# Editing a nanobody against a 2Fe-2S domain protein

The surface this nanobody covers combines short helices with a loop rich in glycine and cysteine, offering exposed backbone, hydrophobic side chains and several basic residues. It belongs to a 2Fe-2S iron-sulfur cluster binding domain-containing protein from Bacillales. Every structure and binding effect described here is computed, not measured.

Target sequence: MAKIQFQTSGKVVEFEAGVETNLLASAIRNNAELPYKCGGGLCGTCKIHVEEGAENLTKIRKHETHRLTEEQLANGYRLACMSFATGDVKVTWDGNVKVKENAKLKAHWESK

Starting nanobody: EVQLVESGGGLVQAGGSLRLSCVASGIISSLDTMAWYRQPPGNERDWVATILIELLFYADSVKGRFTVSRDNAKNTLYLQMNSLEPEDTATYYCWDMRNDIWGQGTLVTVSS

The predicted pose of the binder on its target:
């Protein structure tokens, strides 16, 4: 098993190592309090800093470069909605930004 | 290579409904990270909706009126558009976020 450590909220999520696991989807499913808005890399609200395990995240996508500068990417910033983990990773974010979808979103994911 | 083809656009009166389809062809993915965008005439491309694994996100302007769904057996993503308004007039595109691939678009015109 591998772990995503959402350090800002203190949540830890276990998943099967080697299976690509989206950071934002995992955070929402497990109430890790990661801020988000669009879910699709457009707004930049799901910006995280990778503290450990950057090598276990999917490569930087072209779309991320429209929201994050080259300096931010070089310093370990990513968009959670565009990032998939395959192994252990530890991330933080600015705890002053809290944007969540309403209850309709939560009910939809539980019906699968 | 994955290719995306949108269809289902057309002319509809305000208050009407349309269902757009986005068919993936080529090397098949799970369609687990897809989005709908639209480009109104003379304007920039706007985000409409995202499916991220089992999570659904909608722009405020379309919440309650538009629904995203998928049929993995047909490799097809759908956008059901109800209660259409003239402001919904645009070319609608699907986007495969994982592969960074866009479709060619399908035009929706909503007349008053």
């Amino acid at each position: 098993m591998a772990k995503i450590q959402f350090q800002t909220s203190g949540k830890v999520v276990e998943f099967e190592a080697g299976v690509e696991t989206n950071l934002l989807a995992s955070a929402i499913r497990n109430n890790a309090e990661l801020p988000y808005k669009c879910g699709g890399g457009l707004c930049g609200t799901c910006k995280i800093h990778v503290e450990e395990g950057a090598e276990n995240l999917t490569k930087i996508r072209k779309h991320e470069t429209h929201r994050l500068t080259e300096e931010q990417l070089a310093n370990g910033y990513r968009l959670a909605c565009m990032s998939f983990a395959t192994g252990d990773v530890k991330v933080t974010w600015d705890g002053n930004v809290k944007v969540k979808e309403n209850a309709k979103l939560k009910a939809h994911w539980e019906s699968k | 290579e994955v290719q995306l083809v949108e269809s289902g656009g057309g002319l509809v009166q305000a208050g009407g409904s349309l269902r757009l389809s986005c068919v993936a062809s080529g090397i098949i993915s799970s369609l687990d990270t897809m989005a709908w965008y639209r480009q109104p005439p003379g304007n920039e491309r706007d985000w409409v909706a995202t499916i991220l694994i089992e999570l659904l996100f909608y722009a405020d302007s379309v919440k309650g009126r538009f629904t995203v769904s998928r049929d993995n057996a047909k490799n097809t993503l759908y956008l059901q558009m109800n209660s259409l308004e003239p402001e919904d007039t645009a070319t609608y595109y699907c986007w495969d976020m994982r592969n960074d691939i866009w479709g060619q678009g399908t035009l929706v015109t909503v007349s008053s």

Numbering is sequential along each chain, not by an antibody scheme. The binder's CDR2 lies against target Ala25, Ile28 and Arg29 and reaches the loop around Cys38, while CDR3 meets target Arg61, His63 and Phe84. Each step edits the baseline, meaning the best binder so far.

## Step 1: T33V

For this binder, T33V is predicted to be about binding-neutral, so the baseline stays. In CDR1, valine rests against target Phe84 just as threonine does. The two are similar in shape, and the hydroxyl appears to add little.

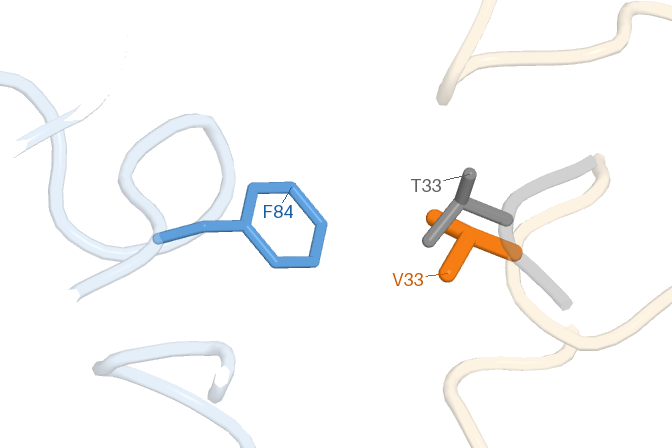
T33V beside target Phe84, with the old side chain gray, the new one orange and target residues blue. These views use one predicted model apiece and draw its polar contacts as dashes; the text counts only contacts that most of the models share.

## Step 2: L52V/I53L/E54W/D100N

Carrying L52V/I53L/E54W/D100N, the nanobody is probably a far weaker binder than the baseline, which stays. In the baseline, CDR2's Leu52 touches target Asn22, Leu24 and Ala25, and Glu54 forms a salt bridge with target Arg29. Valine is shorter and tryptophan uncharged, but the variant has no reliable pose to show which edit matters.

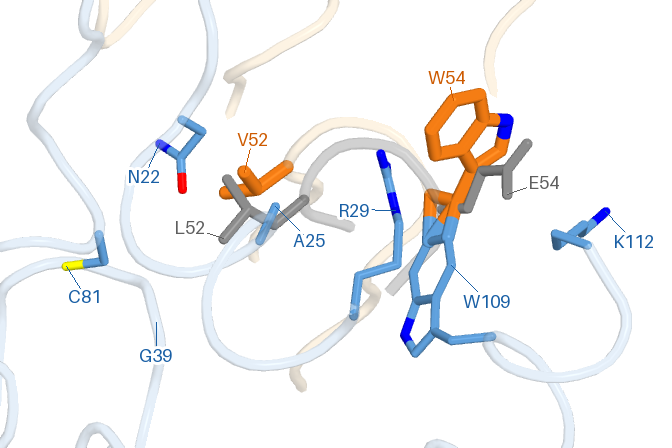
L52V and E54W near target Asn22, Ala25 and Arg29.

## Step 3: L52N/F57Y/R98N

With L52N/F57Y/R98N, predicted binding suffers, and the edits are dropped. They make the hydrophobic Leu52 polar, add a hydroxyl where Phe57 meets target Ile28 and Tyr36, and remove the charge pairing Arg98 with target Glu20. Any could contribute, since the new pose is uncertain.

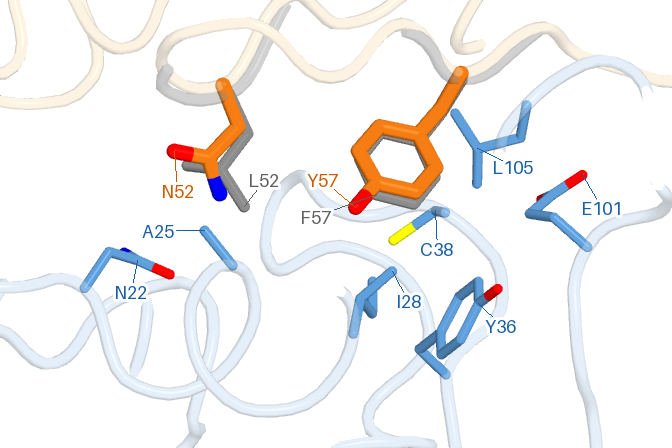
L52N and F57Y laid onto the baseline pose, near target Ala25, Ile28 and Tyr36.

## Step 4: M97N

M97N is predicted to help binding and joins the baseline. In CDR3, methionine simply lies against target Gly40. Asparagine hydrogen-bonds to target Arg61 through both side chain and backbone, bonds to the backbone of Cys81 and touches Phe84. Binder Trp95 and Asp100 also gain hydrogen bonds to target His63. A small amide seems to satisfy polar groups that methionine cannot.

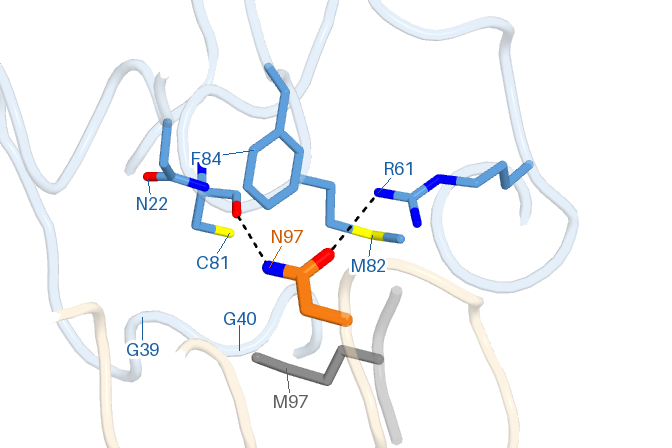
M97N among target Gly40, Arg61, Cys81 and Phe84.

## Step 5: T50I/I53V/E54P/R98K

Carrying T50I/I53V/E54P/R98K, the nanobody is probably a weaker binder, and the baseline holds. Ile50 touches target Gly39 and Gly40 but lacks threonine's hydrogen bond to the Cys38 backbone. The salt bridges to target Arg29 and Glu20 disappear, and the pose shifts. These losses may outweigh Val53's new backbone bond to target Arg29.

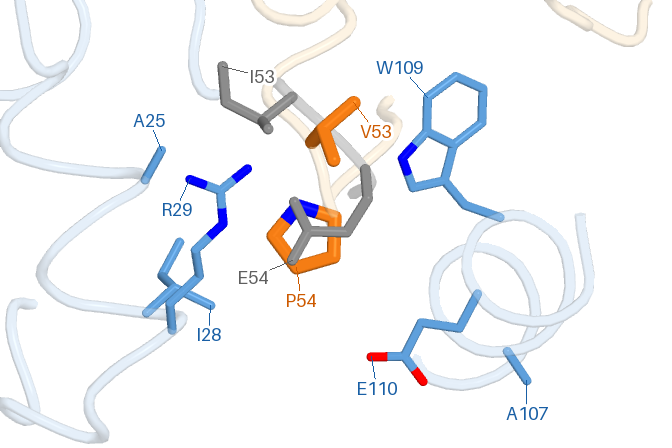
I53V and E54P near target Ala25, Arg29 and Trp109.

## Step 6: T50S/L52K/D100S

With T50S/L52K/D100S, predicted binding suffers badly, so the baseline remains. Serine keeps a hydroxyl at position 50, while lysine brings charge to Leu52's largely hydrophobic site. Burying that charge could be costly, though no dependable pose confirms it.

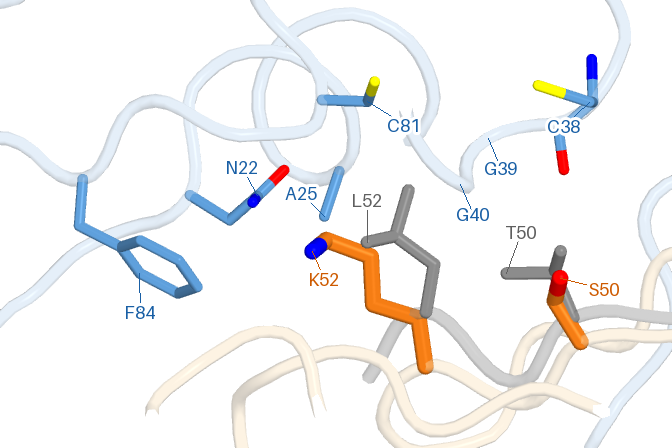
T50S and L52K laid onto the baseline pose, near target Ala25, Cys38 and Gly39.

## Step 7: L55I

For this binder, L55I is computed to be roughly binding-neutral and is not kept. This CDR2 residue retains its contacts with target Ala25 and Ile28 and adds Ala103. The hydrophobic patch apparently accepts either isomer.

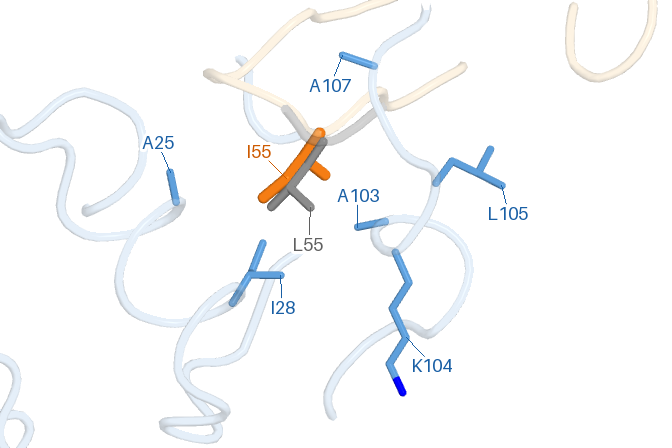
L55I beside target Ala25, Ile28 and Ala103.

## Step 8: T50I/L52F/N97F

Carrying T50I/L52F/N97F, the nanobody is expected to bind far more weakly, and the baseline stands. Thr50 and Asn97 both give up hydrogen-bonding side chains, while position 52 grows bulkier. Target polar groups may be left unpaired, but the pose is too uncertain to tell.

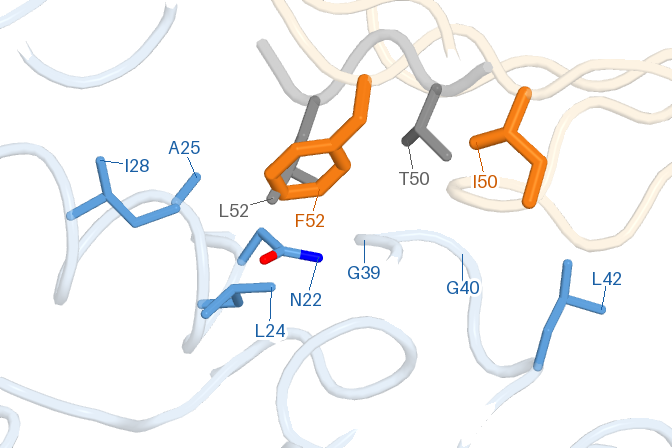
T50I and L52F near target Leu24, Ala25 and Gly39.

## Step 9: T33G/T50D/L55F/D100N

With T33G/T50D/L55F/D100N, predicted binding falls sharply, and nothing is kept. Glycine removes the side chain touching target Phe84, and aspartate, unlike threonine, cannot normally donate a hydrogen bond to the target's backbone. Without a trustworthy pose, these remain possible causes only.

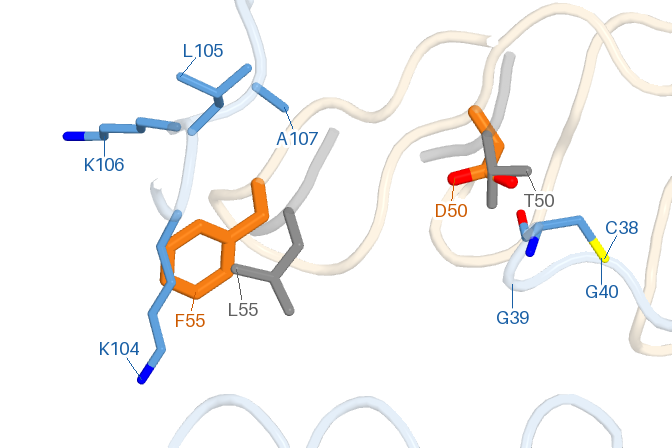
T50D and L55F laid onto the baseline pose, near target Cys38, Gly39 and Leu105.

## Step 10: I53A/E54Q/N97Y/R98K

The combination I53A/E54Q/N97Y/R98K is predicted to hinder binding and is dropped. In a shifted pose, Tyr97 bonds to the backbone of target Gly39 instead of to Arg61 and Cys81. Gln54 loses the salt bridge to target Arg29, while Lys98 preserves arginine's contacts. Losing asparagine's network plausibly contributes.

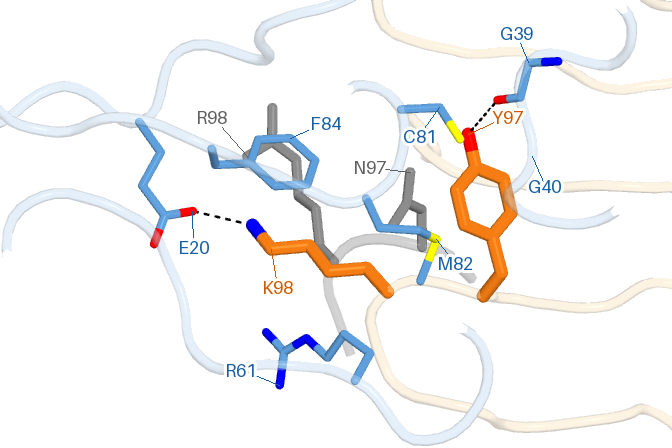
N97Y and R98K near target Glu20, Gly39, Arg61 and Phe84.

## Step 11: L52F/L55F/L56F

Carrying L52F/L55F/L56F, the nanobody is probably a weaker binder, so the baseline stays. Phe52 and Phe55 keep the leucines' contacts and reach further, to target Cys81, Leu105 and Trp109. However, the pose shifts, and binder Thr33, Tyr37 and Thr50 lose contacts. The added CDR2 bulk may spoil the fit elsewhere.

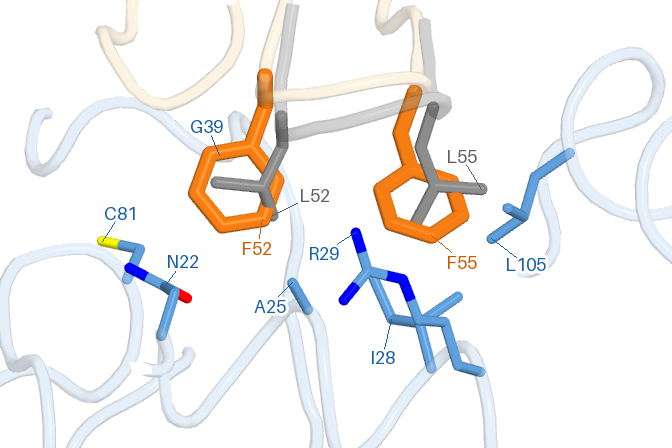
L52F and L55F near target Ala25, Ile28, Cys81 and Leu105.

## Step 12: L52R/E54T/F57Y/R98K

With L52R/E54T/F57Y/R98K, predicted binding suffers greatly, leaving the baseline in place. Arginine puts a long, charged side chain where Leu52 meets target Leu24 and Ala25. That looks like a poor match, but no reliable pose separates it from the other edits.

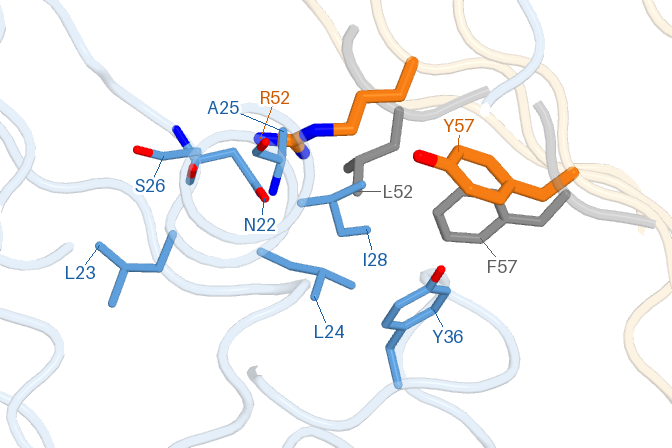
L52R and F57Y laid onto the baseline pose, near target Leu24, Ala25 and Tyr36.

## Step 13: E54T/N97L/D100A

For this binder, E54T/N97L/D100A is predicted to hinder binding severely and is discarded. Thr54 still hydrogen-bonds to target Arg29, but the pose shifts and Leu97 only touches target Gly40. Ala100 loses aspartate's bonds to the backbone of target Lys62 and His63. Stripping these polar links from CDR3 is a likely cause.

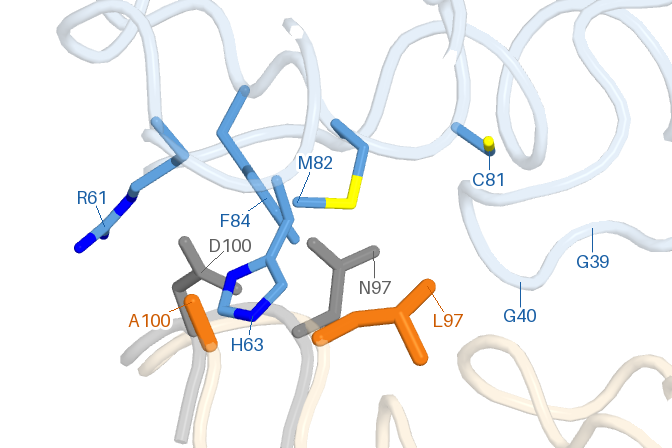
N97L and D100A near target Gly40, Arg61 and His63.

## Step 14: L55I/F57I/R98L/D100S

Carrying L55I/F57I/R98L/D100S, the nanobody is probably a stronger binder, and it becomes the baseline. Ile55 keeps leucine's contacts, Ile57 touches only target Tyr36, Leu98 gives up the salt bridge to target Glu20, and Ser100 rests on target His63. The pose shifts, bringing binder Trp47 against target Lys37 and binder Trp95 against target Leu42, with a bond to the Gly40 backbone. Better seating may explain the gain, since the edited residues' own contacts do not.

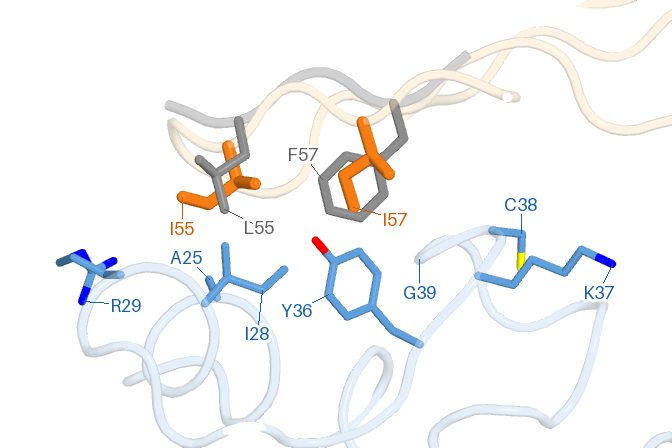
L55I and F57I near target Ala25, Ile28 and Tyr36.

## Step 15: L52W

With L52W, predicted binding suffers heavily, and the baseline is retained. This lone edit leaves no credible pose. Leucine's place against target Asn22, Leu24 and Ala25 probably has too little room for an indole ring.

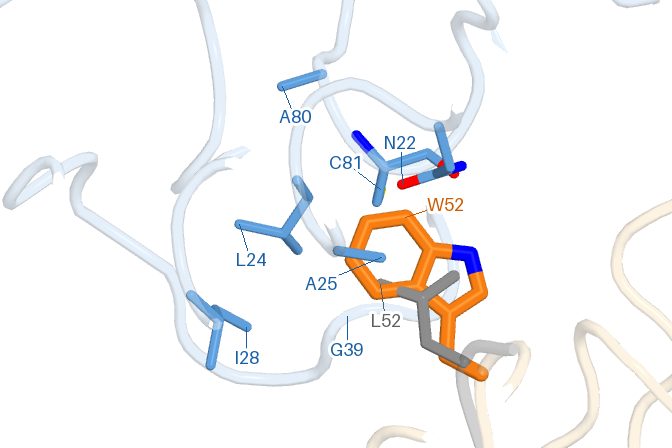
L52W laid onto the baseline pose, near target Asn22, Leu24 and Ala25.

## Step 16: T33I/E54G/W95L

The combination T33I/E54G/W95L is predicted to help binding greatly and becomes the baseline. Ile33 settles against target Phe84, which threonine now only grazes. Leu95 keeps tryptophan's contact with target His63 but not those with Gly40 and Leu42. Gly54 gives up the salt bridge, yet binder Ile53 gains a backbone bond to target Arg29, as Asn97 does to target His63. Smaller side chains may let the loops fit more closely, though no single edit can be credited.

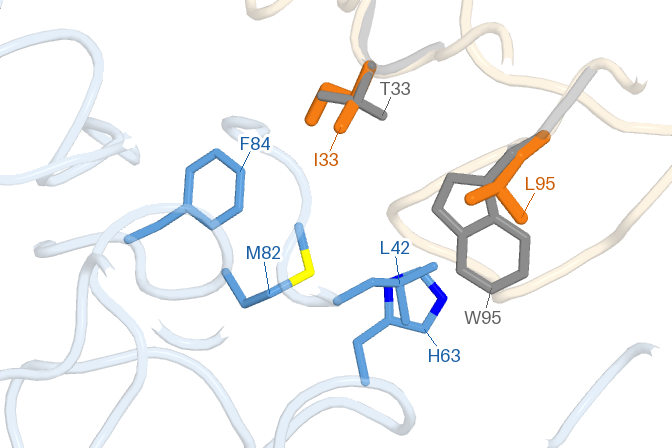
T33I and W95L near target Leu42, His63 and Phe84, with the old binder laid onto the new pose.

## What this target wants

The best design carries T33I/E54G/L55I/F57I/W95L/M97N/R98L/D100S. It has a confidently modelled interface and is predicted to bind far better than the start.

Final nanobody: EVQLVESGGGLVQAGGSLRLSCVASGIISSLDIMAWYRQPPGNERDWVATILIGILIYADSVKGRFTVSRDNAKNTLYLQMNSLEPEDTATYYCLDNLNSIWGQGTLVTVSS

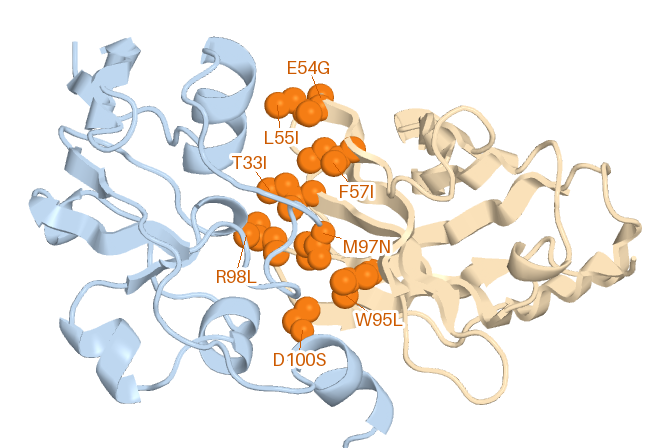
The final complex, with the target pale blue, the binder pale orange and the changed side chains as orange spheres.

The predictions favor medium-sized aliphatic side chains across much of the binder. Leu52 and Ile55 cover the target helix around Ala25, Ile33 and Leu98 meet target Phe84, Ile57 meets target Tyr36, and Leu95 meets target His63. Framework Tyr37, Trp47 and Trp102 cover the target's loop from Lys37 to Leu42.

They also favor a few small polar residues. Thr50 bonds to the backbone of target Cys38, and Ser100 to target His63. Asn97 gives the only gain traced to a single edit, although its final partners are target Gly40 and His63. The starting salt bridges from positions 54 and 98 appear dispensable.

The predictions argue against tryptophan at position 52 and against crowding CDR2 with aromatic rings. Every variant replacing Thr50, Leu52 or Asn97 fares worse, so these are the residues to keep, with the caution that only L52W is tested alone.